# Substitutions in a minibinder against a Myxococcales (2Fe-2S)-binding protein

Target, a (2Fe-2S)-binding protein from a Myxococcales bacterium, or possibly one domain of it: MTDELNLTFLPDGEVVKVARGTKVLAAVLKAGRPIGYACRGLGVCVSCRVRIIGPTSTPSALERVQLATLDEPSAYRLACLCRLEGDASVRADYW

Starting design, a minibinder of 70 residues: SNLEDLDVAEFVRLTEDLANEIGSKKLKKMVKDFKKIVKKNGPESKEAKKEAEKFAPKFMKEARKAYAAS

The site includes target loop residues A38, C39, R40, L42, G43, V44, C45 and S60, along with the helical residues A61, L62, R64, V65, Q66 and A68. The binder meets it with its N-terminal loop, helix 1 and helix 3.

Every structure and outcome here is computed by a model, and none is measured in an experiment. Each trial makes a substitution in the best design so far, called the reference, and is compared with it.

## Trial 1: F11->Y

What does adding a hydroxyl to binder F11, in helix 1, do?

Prediction: The variant ranks far lower, and the starting design remains the reference. F11 rests against target A61 and V65, whereas with tyrosine the model finds no reliable binding arrangement. Those nonpolar side chains offer a hydroxyl no partner, so the cost of burying it is a plausible cause.

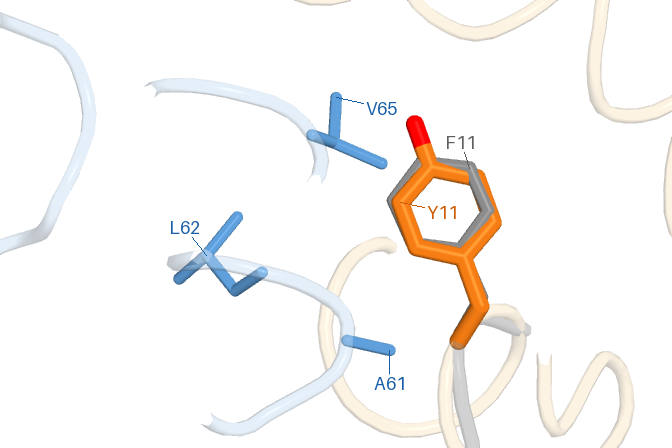
F11->Y overlaid on the earlier design's pose near target A61, L62 and V65, with the old side chain gray, the new one orange and target residues blue. Each close-up shows one of several predicted models, with close polar atoms joined by dashes; the text counts only contacts that most of the models share.

## Trial 2: L14->Q

How does the design fare with a polar glutamine in place of binder L14, in helix 1?

Prediction: Predicted affinity increases, and L14->Q is carried forward in the new reference. Leucine only packs against target L62. Glutamine keeps that contact and adds hydrogen bonds to target S60 and the backbone of L62, while binder F11 and L18 also come to lie against L62. The amide probably helps by satisfying polar groups that leucine cannot.

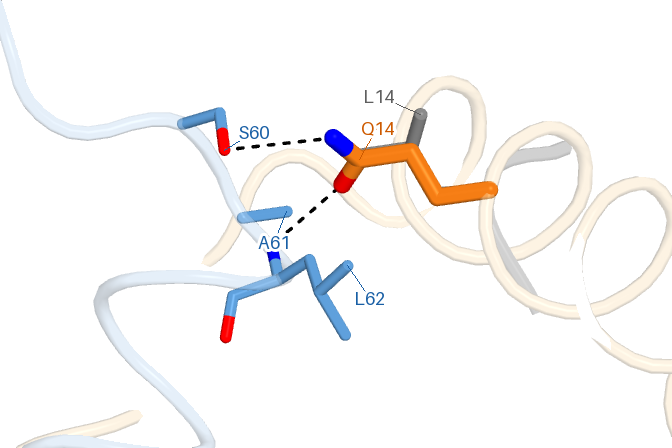
L14->Q beside target S60, A61 and L62.

## Trial 3: F11->R

What happens when arginine replaces the ring at binder position 11?

Prediction: Predicted affinity decreases sharply. In the reference, F11 covers target A61, L62 and V65, but the arginine variant cannot be placed with confidence. As with tyrosine, the likely difficulty is a polar group, this time a charged one, on a hydrophobic patch.

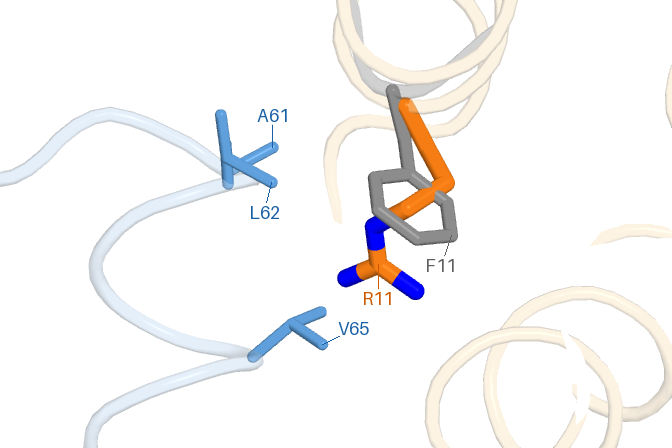
F11->R superimposed on the earlier design's pose, with target A61, L62 and V65.

## Trial 4: L3->G

What follows from removing the side chain of L3, in the binder's N-terminal loop?

Prediction: The ranking is about the same, so the reference stays. L3 leans on target V65, while glycine makes no lasting contact. Target R64 also loses its hydrogen bond to the backbone of binder N2 and its salt bridge with binder D5. The tip of this loop appears to contribute little.

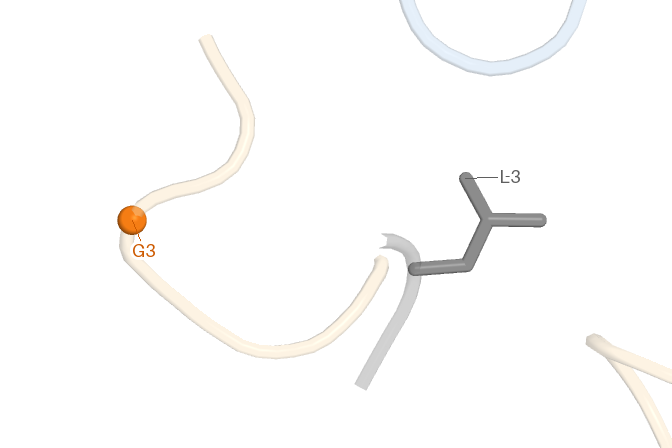
L3->G, with the old binder overlaid on the new pose and no target residue near enough to draw.

## Trial 5: F11->I

How does a branched aliphatic side chain compare with phenylalanine at binder position 11?

Prediction: The two designs rank about level, and F11 is retained. Of target A61, L62 and V65, isoleucine reaches only A61, but binder T15 now meets L62 and binder P57 meets V65. The contacts of binder N2 and D5 with target R64 disappear, as does that of binder L3 with V65. Taken with tyrosine and arginine, this suggests that position 11 needs to be nonpolar more than it needs a ring.

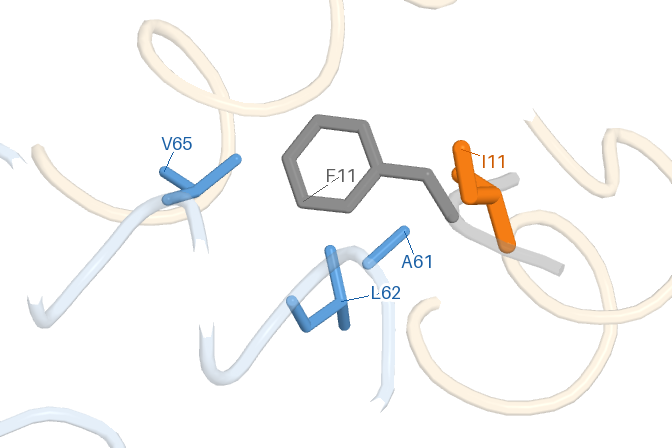
I11 in place of F11, near target A61, L62 and V65.

## Trial 6: E21->L

What is the effect of exchanging binder E21, in helix 1, for leucine?

Prediction: Predicted affinity is essentially unchanged, and the substitution is not kept. Glutamate lies against target L42, which leucine only grazes. Binder R64 gains a hydrogen bond to the backbone of target V44, while binder L18 loses contact with V44. Leucine might seem a natural partner for L42, but it apparently sits too far away to bury much surface.

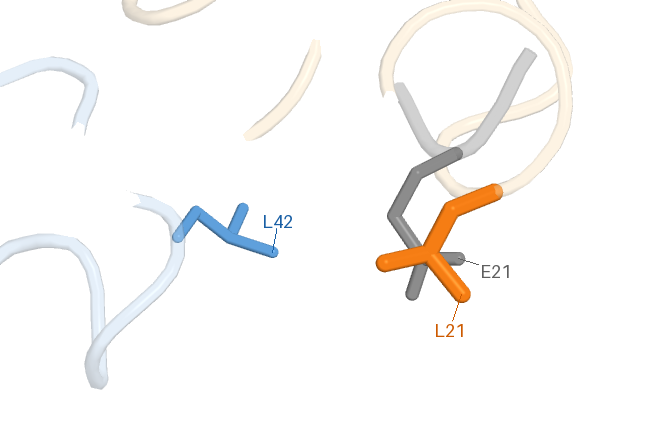
E21->L next to target L42.

## Trial 7: Q14->A

Where does the design rank with binder Q14 shortened to alanine?

Prediction: It ranks lower than the reference. Alanine cannot make glutamine's hydrogen bonds to target S60 and the L62 backbone, and it hardly reaches L62, which binder F11 also stops touching. New hydrogen bonds from binder R64 to target Q66 and the V44 backbone do not make up the difference. This supports the idea that Q14 contributes through both its reach and its amide.

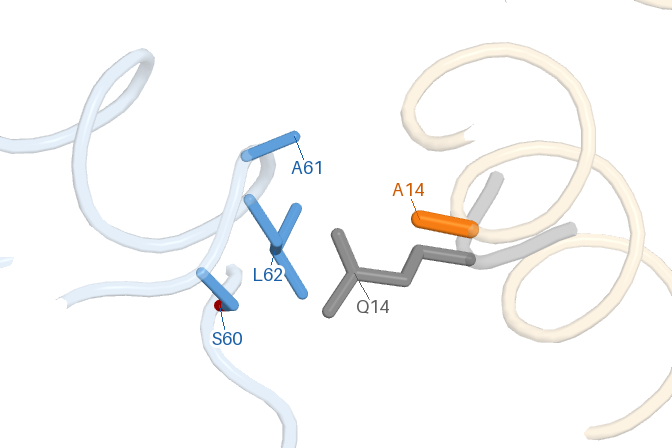
Q14->A with target S60, A61 and L62.

## Trial 8: E10->L

What happens if leucine takes the place of binder E10, in helix 1?

Prediction: The design falls far below the reference. E10 nestles against target S60 and A61 and forms a hydrogen bond to the A61 backbone; with leucine, the modelled complex becomes uncertain. A carboxylate is well suited to an exposed backbone NH, and a hydrocarbon side chain would probably leave that group without a partner.

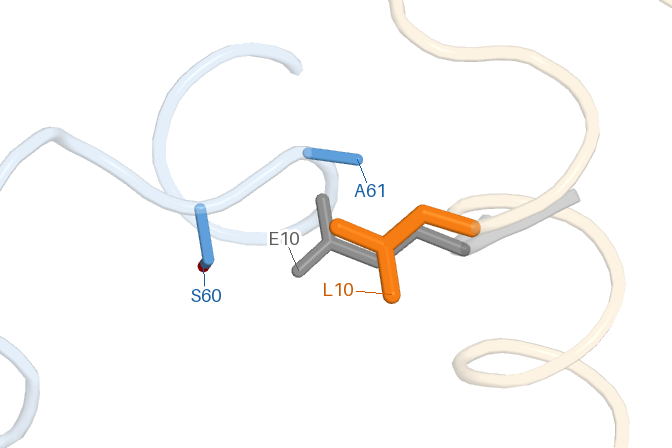
E10->L beside target S60 and A61.

## Trial 9: Q14->R

How does arginine, another long polar residue, perform at binder position 14?

Prediction: A large decrease in predicted affinity follows. Glutamine's fit against target S60 and L62 gives way to a complex the model cannot settle on. Arginine is longer and charged, and its side chain donates hydrogen bonds without accepting them. Since leucine and alanine also rank below glutamine, the position seems to favor a medium-length, neutral amide.

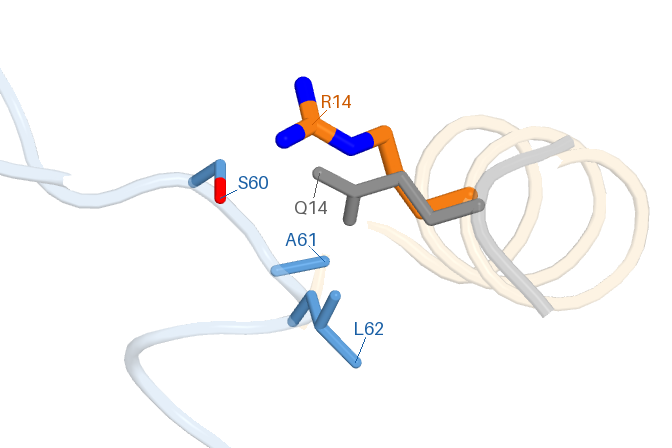
Q14->R near target S60, A61 and L62.

## Trial 10: D7->Q

What comes of changing D7, in the binder's N-terminal loop, to glutamine?

Prediction: Predicted affinity decreases. Both residues merely brush target A61, so the contacts do not explain the result. Aspartate often caps the start of a helix, and one possibility is that D7 steadies helix 1 in this way.

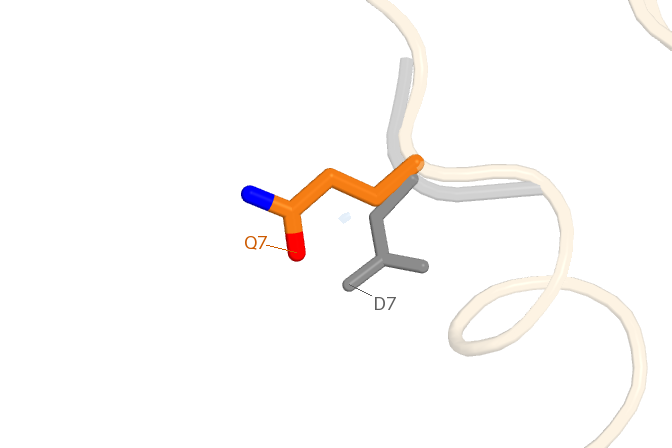
D7->Q, with no target residue close enough to show.

## Trial 11: I22->P

How does the design respond to proline at binder position 22, in helix 1?

Prediction: The proline variant ranks lower. Neither residue is in regular contact with the target. Elsewhere, binder Y67 loses its packing on target C39, and binder R64 gains a hydrogen bond to the backbone of target V44. Proline lacks the backbone NH used in helical hydrogen bonding, so the loss may come from disturbing the binder's own fold.

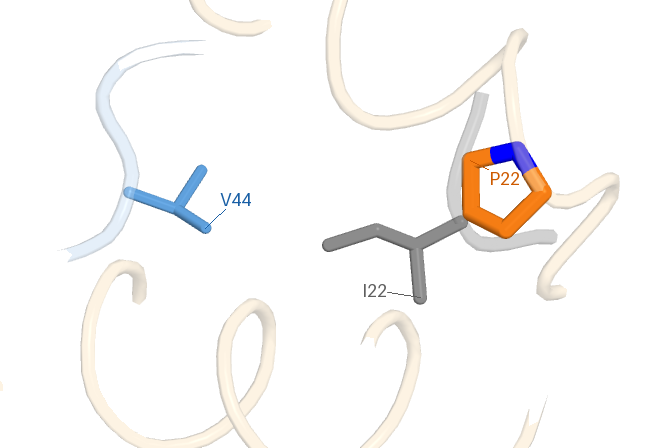
I22->P, shown with target V44.

## Trial 12: E10->G

What if binder position 10 has no side chain at all?

Prediction: Predicted affinity decreases steeply. Glycine can neither pack against target S60 and A61 as glutamate does nor reproduce its hydrogen bond to the A61 backbone, and no dependable pose emerges. Glycine may also weaken the helix, but the missing carboxylate is what this variant shares with E10->L.

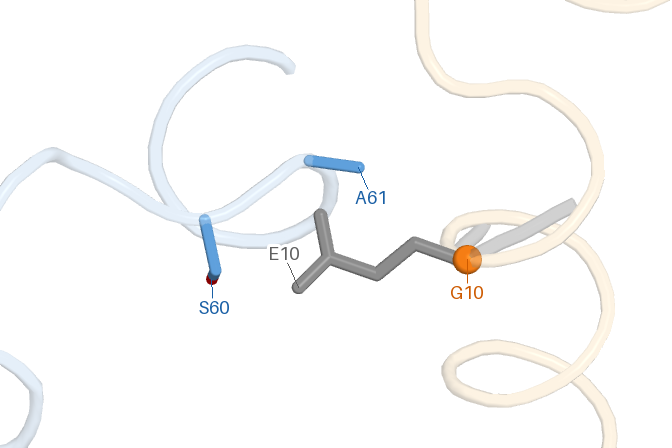
E10->G laid over the earlier design's pose, with target S60 and A61.

## Trial 13: N2->D

What does a negative charge do at position 2, in the binder's N-terminal loop?

Prediction: The ranking scarcely moves, and the reference keeps N2. Asparagine and aspartate both form a hydrogen bond to target R64 through their own backbone. That bond does not involve the side chain, which probably explains why the exchange matters so little.

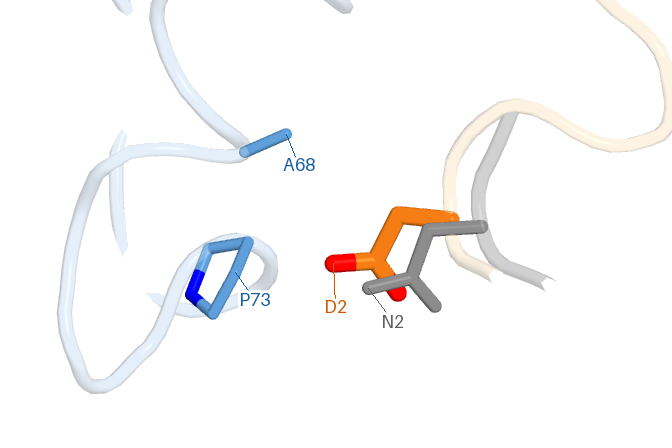
N2->D with target A68 and P73.

## Trial 14: D7->V

How does valine compare with aspartate at binder loop position 7?

Prediction: Valine ranks much lower. The faint contact of D7 with target A61 vanishes, and the changes spread. Binder E10 loses its packing on target S60 and its hydrogen bond to the A61 backbone, and binder L6 leaves target V65. Binder L3 picks up target A61 and binder Y67 bonds to the backbone of target A38, without rescuing the design. With glutamine also ranking lower, D7 may serve to hold the start of helix 1, and thus E10, in position.

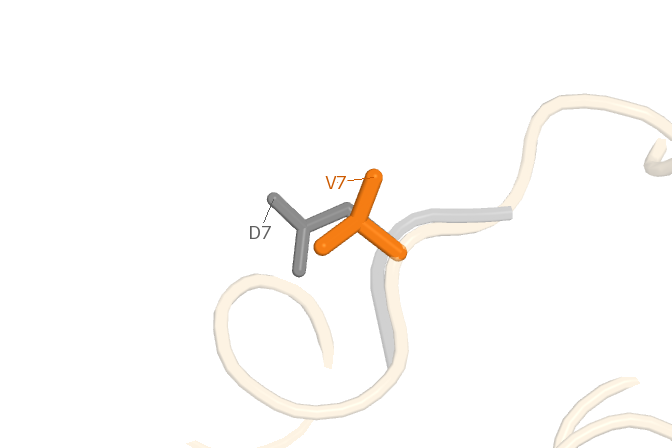
D7->V, with the old binder superimposed on the new pose and no target residue within drawing range.

## Trial 15: R64->W

What results when the binder's own R64, in helix 3, becomes tryptophan?

Prediction: The variant ranks higher and becomes the reference, now carrying L14->Q + R64->W. In the previous reference, arginine packs only against target V44. Tryptophan keeps V44 and extends over target A38, C39 and C45. Its broad, rigid ring probably buries this largely nonpolar loop surface better than a flexible, charged side chain does.

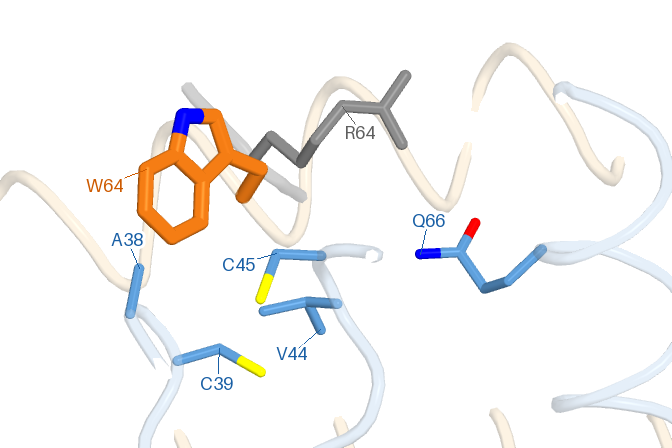
Binder R64->W among target A38, C39, V44, C45 and Q66.

## Trial 16: E10->Y

What does tyrosine, an aromatic residue with a hydroxyl, do at binder position 10?

Prediction: The design ranks far below the reference. E10 still sits against target S60 and A61, bonded to the A61 backbone, whereas the tyrosine variant has no convincing placement on the target. Its hydroxyl, at the end of a bulky ring, is probably a poor stand-in for the carboxylate. Leucine, glycine and tyrosine differ widely in size, so their shared result points to glutamate's chemistry.

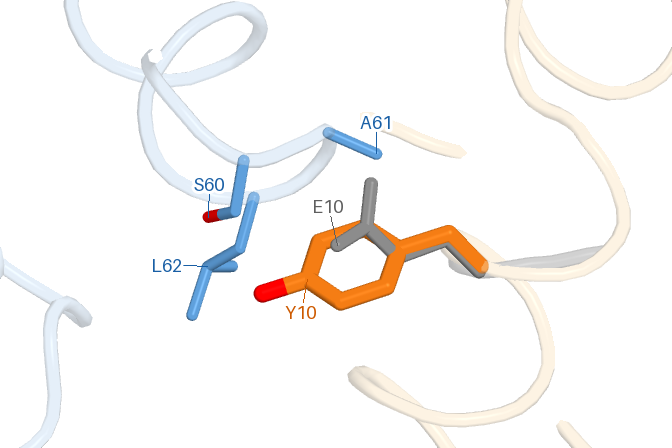
E10->Y overlaid on the earlier design's pose, near target S60, A61 and L62.

## The final design

The best design overall carries L14->Q + R64->W. It ranks far higher than the starting design, and its interface is predicted with confidence.

Final sequence: SNLEDLDVAEFVRQTEDLANEIGSKKLKKMVKDFKKIVKKNGPESKEAKKEAEKFAPKFMKEAWKAYAAS

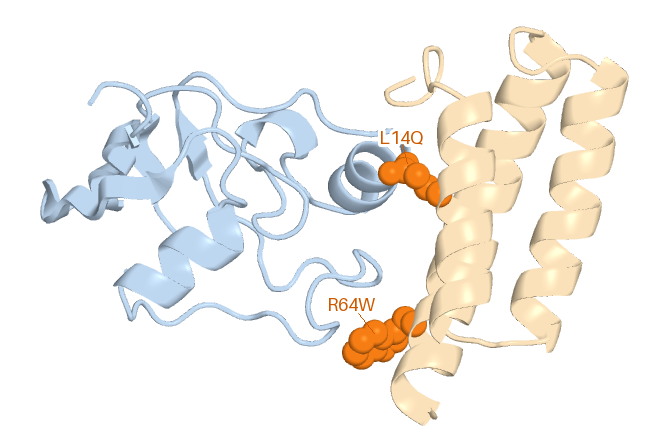
The whole final complex, with the target pale blue, the binder pale orange and the side chains that differ from the start as orange spheres.

## What this target wants from a binder

Around target S60, A61 and L62, the predictions favor polar side chains that can reach the exposed backbone: glutamate at binder position 10 and glutamine at 14. Next to these, the patch formed by target A61, L62 and V65 suits a nonpolar residue at binder position 11, either phenylalanine or isoleucine. Over target A38, C39, V44 and C45, the predictions favor the broad ring of tryptophan at binder position 64.

Binder L6, L18, A56, M60, A63 and Y67 complete the modelled hydrophobic face, though no trial substitutes them. Binder positions 2, 3 and 21 tolerate the changes tried, with no predicted gain.

The predictions argue against replacing binder E10, putting a hydroxyl or charge at position 11, and using alanine or arginine at 14. They also favor keeping D7 and avoiding proline at 22, since residues with little or no target contact may still hold the binding face in shape.